The starting design is a 70-residue minibinder with four strands and a helix, set against an actinomycete protein annotated as polyketide cyclase / dehydrase and lipid transport, possibly one domain of it. Its fourth strand pairs edge to edge with a target strand, while its helix leans on a target helix.

Target: MVTSTGVVRGALAADRAGSCLDAVDYADRCTLATGVEAGAEEWARALFGDVPSPAEVLIWRVLLGFRLDPRRSPDTVAGWRVGERAPDRIRLETASASLSAEMVVRTAGRRVTWTTSLRYDRPWGRLLWPPLSALHRRLVPRVLAAAERELARR

Starting binder: MKEYVFPVTVDDGNGELVERTYAIEVDEDDDDELIIYVYVYDADGDLLLSYDFEVPYENFDLEELLDLLN

Here is the predicted structure of the unmutated complex.
């Protein structure tokens, strides 16, 4: 079903454009209306940083076990590997022993969309992610707002 | 599908209290999960944010939905 806001309901799981995971066990998608004009990579680096922050290390590496590359590189954003790059879309990838994860940042007109997708590779990943997903969903709009403010200063 | 629409008073970041409208749509799929769609509108009716995700039925949390922009 398609709503008047342009969000395609019922197609979320089937229309998770940009995901390279062969199975998706969890996904969320947040779209912010913004007057800031920036490319998808500029948004991704404003959202997450060029290298992982201490908070990202705690959540992603320590709590979730994700591989993070600590080096500044055109091939990484905040330690996640860049799997796809285009002016209006960037895909970030990482994994742990129990989870495979992707984040996609897209821009379209006056919208920026951040999609997070996970596949549970081991049983304990299914126990680990759900409580952390609630924290993640609480943070997403706040991180988007902070990135918008940072990009607007430039 | 169930729909809930209600006003919320929030701080606009400048210490001013403003009214926004939350529209929450809850749908069920065949796997005992809920599909949650959240839309946040400003006082002029313009869409500020949309957020959708799937959660198991036992993980539904109304407070989480209310905190998405606060």
């Amino acid at each position: 079903m398609v709503t008047s806001t342009g969000v395609v309901r019922g197609a979320l799981a089937a229309d998770r454009a940009g995901s390279c995971l062969d199975a998706v066990d969890y996904a969320d998608r947040c779209t912010l209306a913004t007057g800031v004009e920036a490319g998808a990579e500029e948004w991704a680096r404003a959202l997450f940083g060029d290298v992982p922050s201490p908070a990202e290390v705690l959540i992603w590496r320590v709590l979730l076990g994700f591989r993070l590359d600590p080096r500044r590189s055109p091939d990484t954003v905040a330690g996640w590997r860049v799997g796809e790059r285009a002016p209006d879309r960037i895909r970030l990838e990482t994994a742990s022993a129990s989870l495979s994860a992707e984040m996609v940042v897209r821009t379209a007109g006056r919208r920026v969309t951040w999609t997070t997708s996970l596949r549970y590779d081991r049983p304990w990943g299914r126990l680990l992610w759900p409580p952390l997903s609630a924290l993640h969903r609480r943070l997403v709009p706040r991180v988007l707002a902070a990135a918008e403010r940072e990009l607007a200063r430039r | 599908m169930k729909e809930y629409v209600f006003p919320v008073t929030v701080d606009d970041g400048n210490g001013e209290l403003v009214e926004r409208t939350y529209a929450i749509e809850v749908d069920e799929d065949d796997d005992d999960e809920l599909i949650i769609y959240v839309y946040v509108y400003d006082a002029d009716g313009d869409l500020l944010l949309s957020y959708d995700f799937e959660v198991p039925y036992e993980n539904f949390d109304l407070e989480e939905l209310l905190d998405l922009l606060n």

Binder L48, S50 and D52 form backbone hydrogen bonds with target A33, T31 and R29, and binder Y51 nestles between the target's strand and helix. On one flank, binder E25, Y37 and Y39 meet the target's N-terminal loop; on the other, binder E64 and D67 pair with target R137 and R138. All structures and binding outcomes here are computed, with none measured. Each mutant is built on the baseline, the best design so far, and compared with it.

The E16K substitution is predicted to be neutral with respect to affinity. Neither side chain keeps a steady hold on the target from this binder loop, which probably explains why the charge reversal passes unnoticed. Binder E25, Y37 and Y39 lose contacts with target R9 and V7 at no apparent cost.

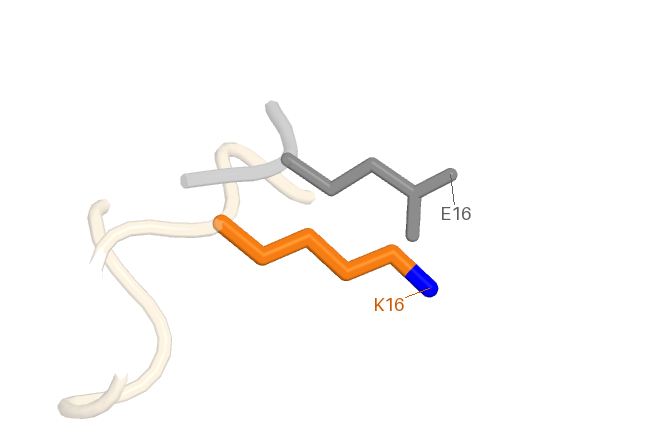
E16K, with no target residue near enough to draw; close-ups show old side chains in gray, new ones in orange and target residues in blue. Dashes in these pictures mark polar contacts in a single prediction; some don't hold up in repeat predictions, and the text doesn't count them.

For E64Y, predicted binding is steady. The glutamate on the binder's helix rests against target A134 and forms a salt bridge with target R137. Tyrosine hydrogen-bonds to R137 and the A134 backbone, and packs against A134 and target R138. That looks like an even trade for the ion pair, and E64 stays.

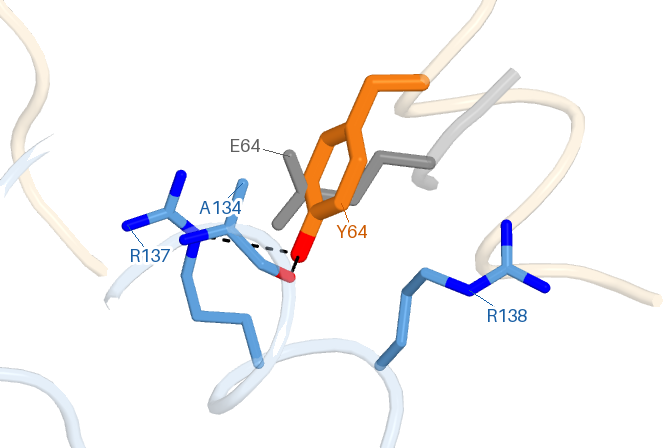
E64Y with target A134, R137 and R138.

Carrying M1A and V55Q, the binder is unchanged in modelled binding. Its terminal methionine only brushes target M1 and R9, and alanine makes no lasting contact. On the fourth strand, valine and glutamine both just graze target R137, so neither position has much to lose.

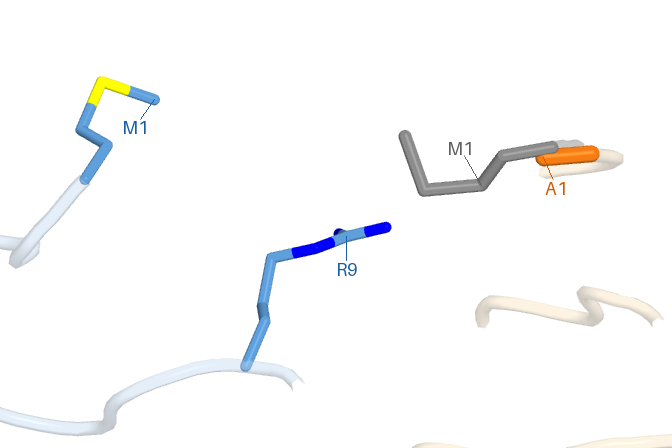
Binder M1A with target M1 and R9.

Next come E25D and F53L, and predicted binding is greatly diminished by the pair, leaving no reliable placement on the target. In the baseline, binder E25 pairs with target R9, and binder F53 lies against target D28 and R137. Aspartate shortens the acid's reach, while leucine gives up a flat ring suited to lying along an arginine. Since the E25 bridge has already vanished harmlessly once, F53L is the likelier cause, though it is not isolated.

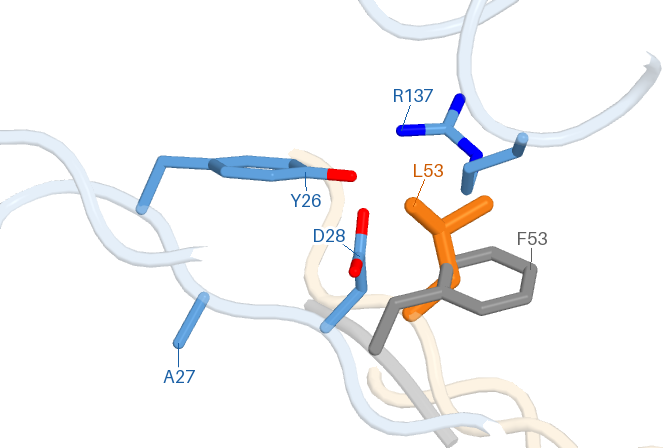
F53L overlaid on the earlier pose, with target Y26, A27, D28 and R137.

The E54P and Y57A substitutions together enhance predicted affinity, and both enter the baseline. On the fourth strand, binder E54 only skims target R16, Y26 and A27, whereas proline packs against Y26. Proline rings sit well on aromatic faces and also restrain the backbone. Loop position 57 has no steady contact before or after, so the proline is the more obvious explanation, but the credit belongs to the pair. The gain comes despite binder E64 losing its bridge to target R137.

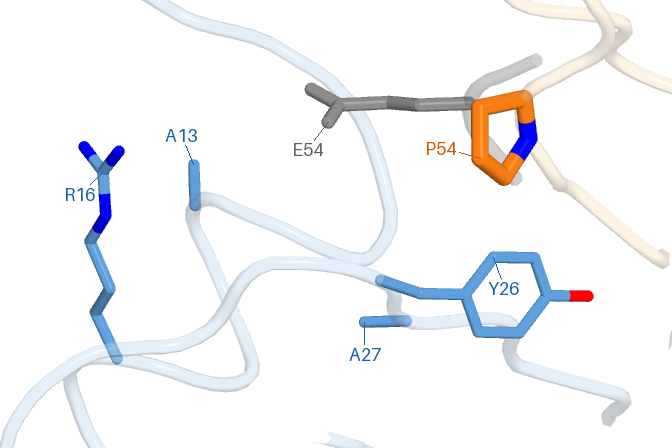
E54P with target A13, R16, Y26 and A27.

For S50T, predicted binding is much lower. Binder S50 sits in the middle of the paired strand, bonded through its backbone to target T31. With threonine, the pose shifts and that bond disappears, as do the contacts of binder E25 and Y37 with target R9 and G10. Threonine normally suits a strand, and the contacts do not explain why one added methyl moves the binder.

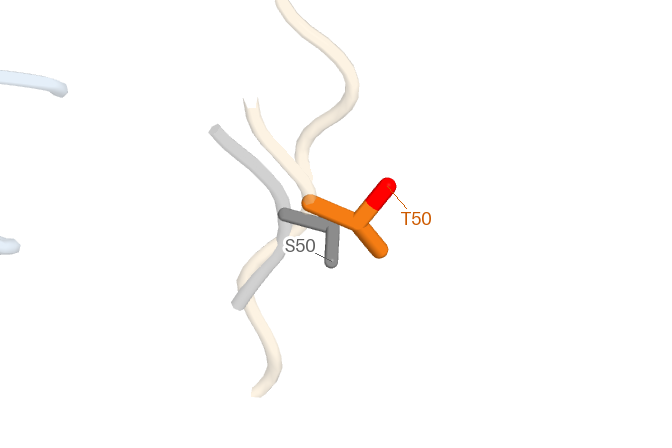
S50T with the old binder overlaid on the new pose, and no target residue near enough to draw.

Carrying S50R, the binder is severely impaired in modelled binding, and no dependable pose emerges. A long cation replaces the small serine opposite target T31 and close to target R29. Crowding or charge repulsion could plausibly upset the strand pairing, so the baseline keeps serine.

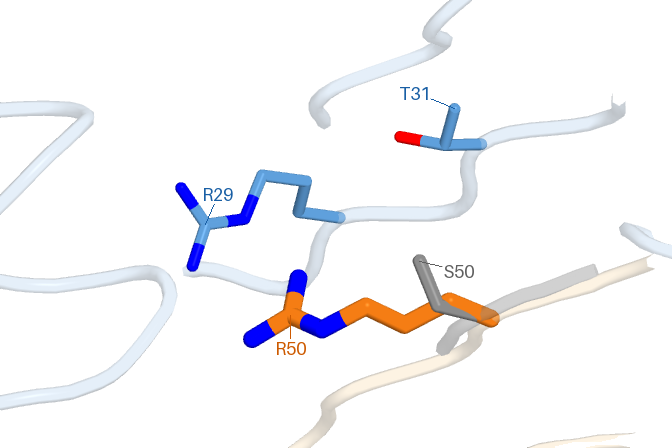
S50R overlaid on the earlier pose, with target R29 and T31.

With L48I and V55T, predicted binding is essentially unaffected. Isoleucine retains leucine's hydrogen bonding to target A33, as one might expect for a backbone contact. Threonine gives up valine's faint touch on target R137, and the bridge from binder E25 to target R9 drops out again. Neither substitution is kept.

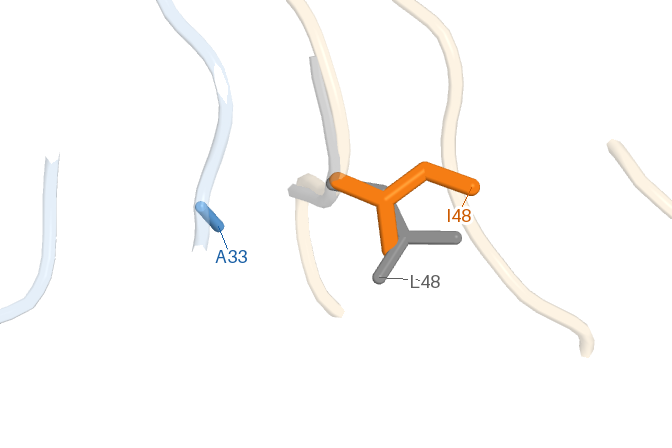
L48I with target A33.

The A23V substitution enhances predicted affinity and joins the baseline. Alanine on the binder's second strand has no steady target contact, and valine just reaches target V2. So light a hydrophobic touch hardly explains the gain. Valine's stronger preference for strands may also help by steadying the binder's sheet.

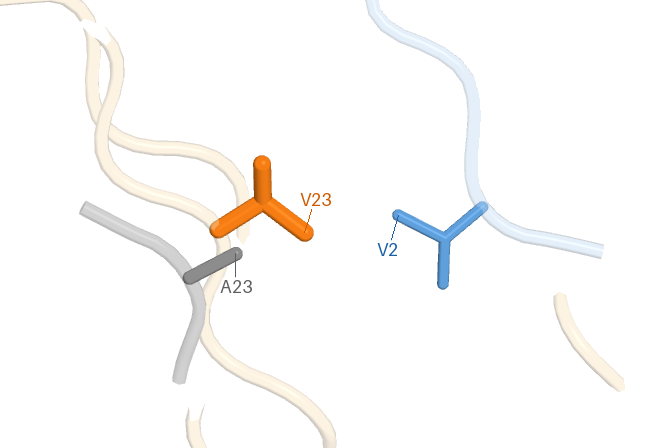
A23V with target V2.

For Y39I with D52K, predicted binding is far lower, with no credible pose. Binder Y39 packs against target V7 from the third strand, and isoleucine has less reach. Binder D52, besides pairing its backbone with target R29, now forms salt bridges with both R29 and target R16. Lysine would put a positive charge between two arginines, which makes it the main suspect, though Y39I may contribute.

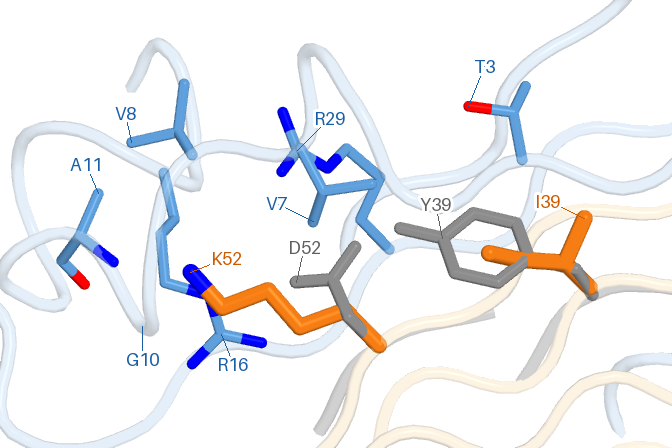
D52K and Y39I overlaid on the earlier pose, with target T3, V7, V8, G10, A11, R16 and R29.

Carrying S50T and L68I, the binder is unchanged in modelled binding. This time threonine keeps the backbone bond to target T31. On the helix, position 68 trades a backbone hydrogen bond with target R142 for packing against target R137 and R138. Threonine can evidently fit at 50, so its earlier result probably reflects the context or an unsteady prediction. Both A23V and L68I are new since then, and neither can be singled out.

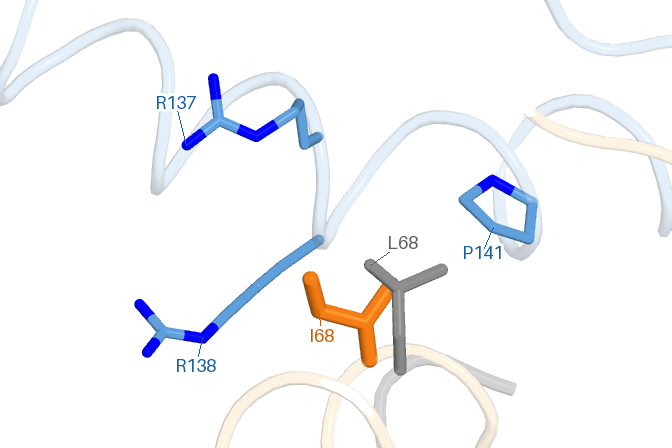
L68I in the double mutant, with target R137, R138 and P141.

Here N70Q is examined, and predicted binding is unaffected by it. The binder's terminal asparagine has a backbone hydrogen bond with target R142, while glutamine only grazes that residue. Binder L68 gains packing against target R137, which may compensate.

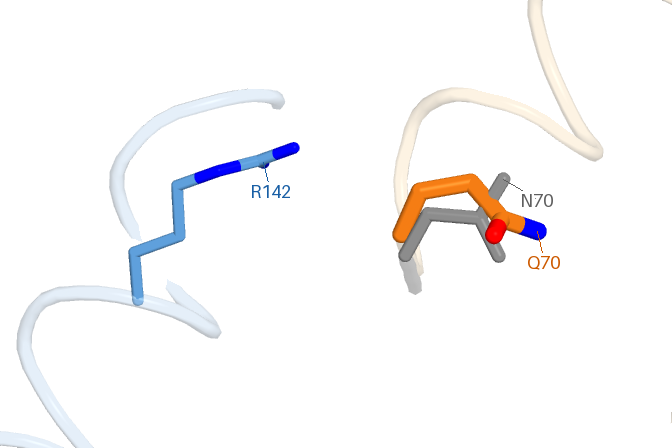
N70Q with target R142.

The L68I substitution alone is neutral with respect to predicted affinity. Isoleucine keeps the backbone bond to target R142 and lies against target R137 and R138, whose long stems offer hydrophobic surface. However, binder Y51 loses contact with target D28, and binder L69 with target P141. The packing seems merely redistributed, and leucine stays.

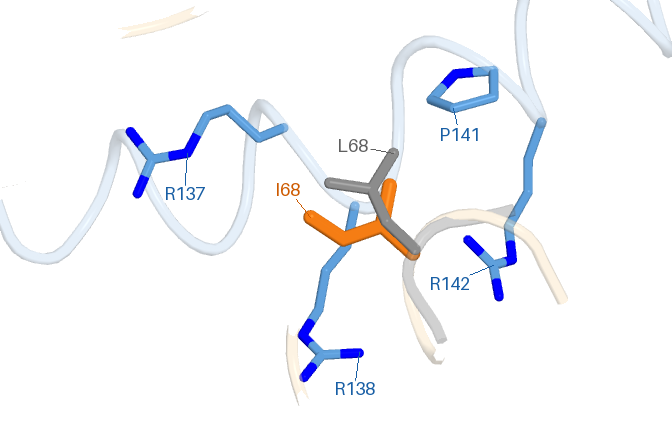
L68I with target R137, R138, P141 and R142.

For Y22F, predicted binding is much lower, and the binder finds no convincing placement. Binder Y22, on the second strand, has no steady target contact, so the interface does not explain this. The lost hydroxyl might support the binder's own fold, but that is conjecture.

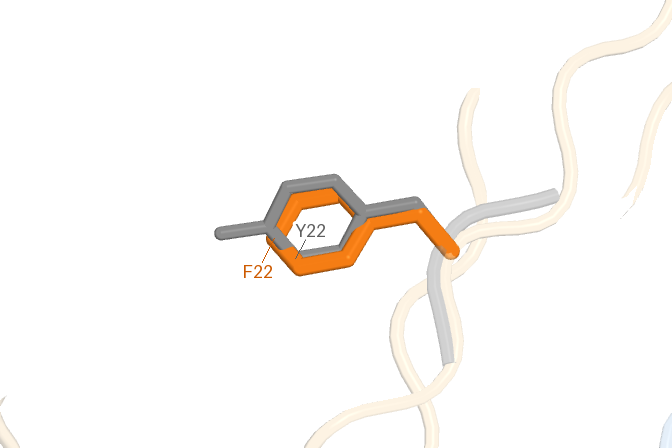
Y22F overlaid on the earlier pose, with no target residue near enough to draw.

Carrying Y51L and D52N, the binder is heavily impaired in modelled binding, with no trustworthy pose. Binder Y51 packs against D28, R29 and C30 on the target's strand and R137, V140 and P141 on its helix, and hydrogen-bonds to the R137 backbone. Leucine lacks both the ring and the hydroxyl. Asparagine, meanwhile, removes the charge facing target R16 and R29. Either loss could be enough.

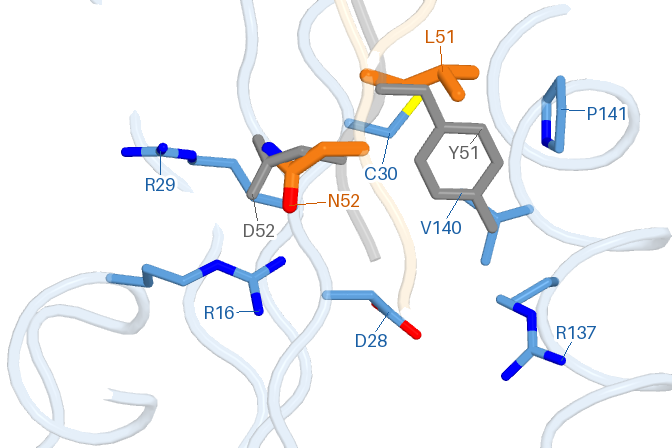
Y51L and D52N overlaid on the earlier pose, with target R16, D28, R29, C30, R137, V140 and P141.

With Y51D and E64D, predicted binding is sharply diminished, again without a reliable pose. Aspartate at 51 would leave a partly hydrophobic pocket underfilled and bring a negative charge near target D28. Shortening binder E64 may also strain its present salt bridge with target R138. Position 64 accepted tyrosine earlier, so suspicion falls mainly on 51, although both of its replacements come with a second change.

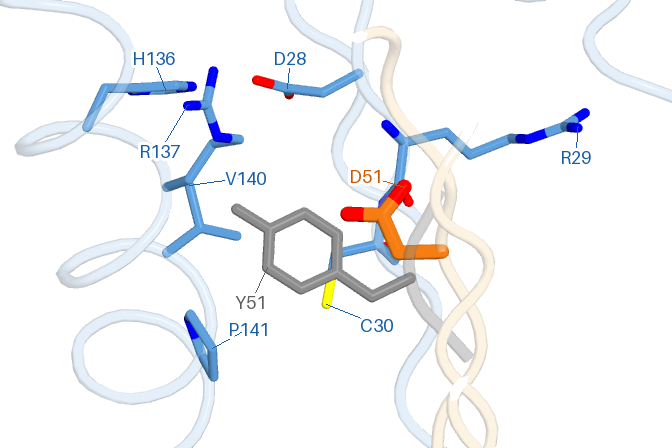
Y51D overlaid on the earlier pose, with target D28, R29, C30, H136, R137, V140 and P141.

The best design overall carries A23V, E54P and Y57A. It is predicted to bind far better than the start, with a confidently modelled interface.

Final binder: MKEYVFPVTVDDGNGELVERTYVIEVDEDDDDELIIYVYVYDADGDLLLSYDFPVPAENFDLEELLDLLN

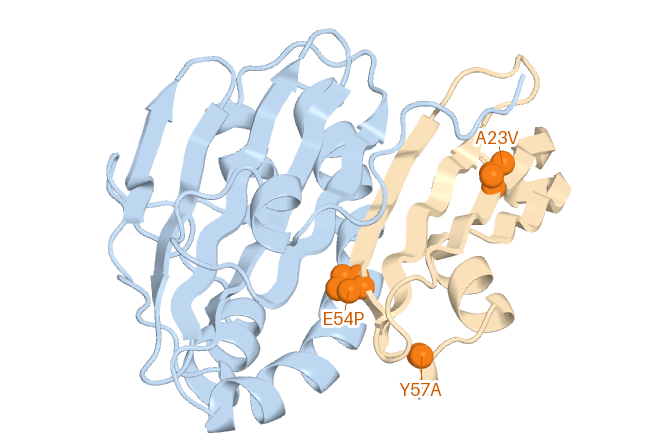
The final complex, with the target in pale blue, the binder in pale orange and side chains that differ from the start as orange spheres.

Against this target, the predictions favor a strand whose backbone at binder positions 48, 50 and 52 pairs with target A33, T31 and R29. They favor a small residue at 50, most dependably serine, a tyrosine at 51 filling the space between strand and helix, and an acid at 52 facing target R16 and R29. Phenylalanine at 53 against target R137 appears worth keeping, as do proline at 54 against target Y26, introduced with alanine at 57, and valine at 23.

Around that core, the modelled interface uses binder Y37 and Y39 against the target's N-terminal loop, binder D27 and D29 against target R9, and binder E64 against target R138. Binder positions 16, 55, 64, 68 and 70 tolerate some change. The predictions argue against positive charge at 50 or 52, against smaller side chains at 51 or 53, and against removing the hydroxyl of binder Y22, with the caution that the evidence at 51, 52 and 53 comes entirely from double mutants.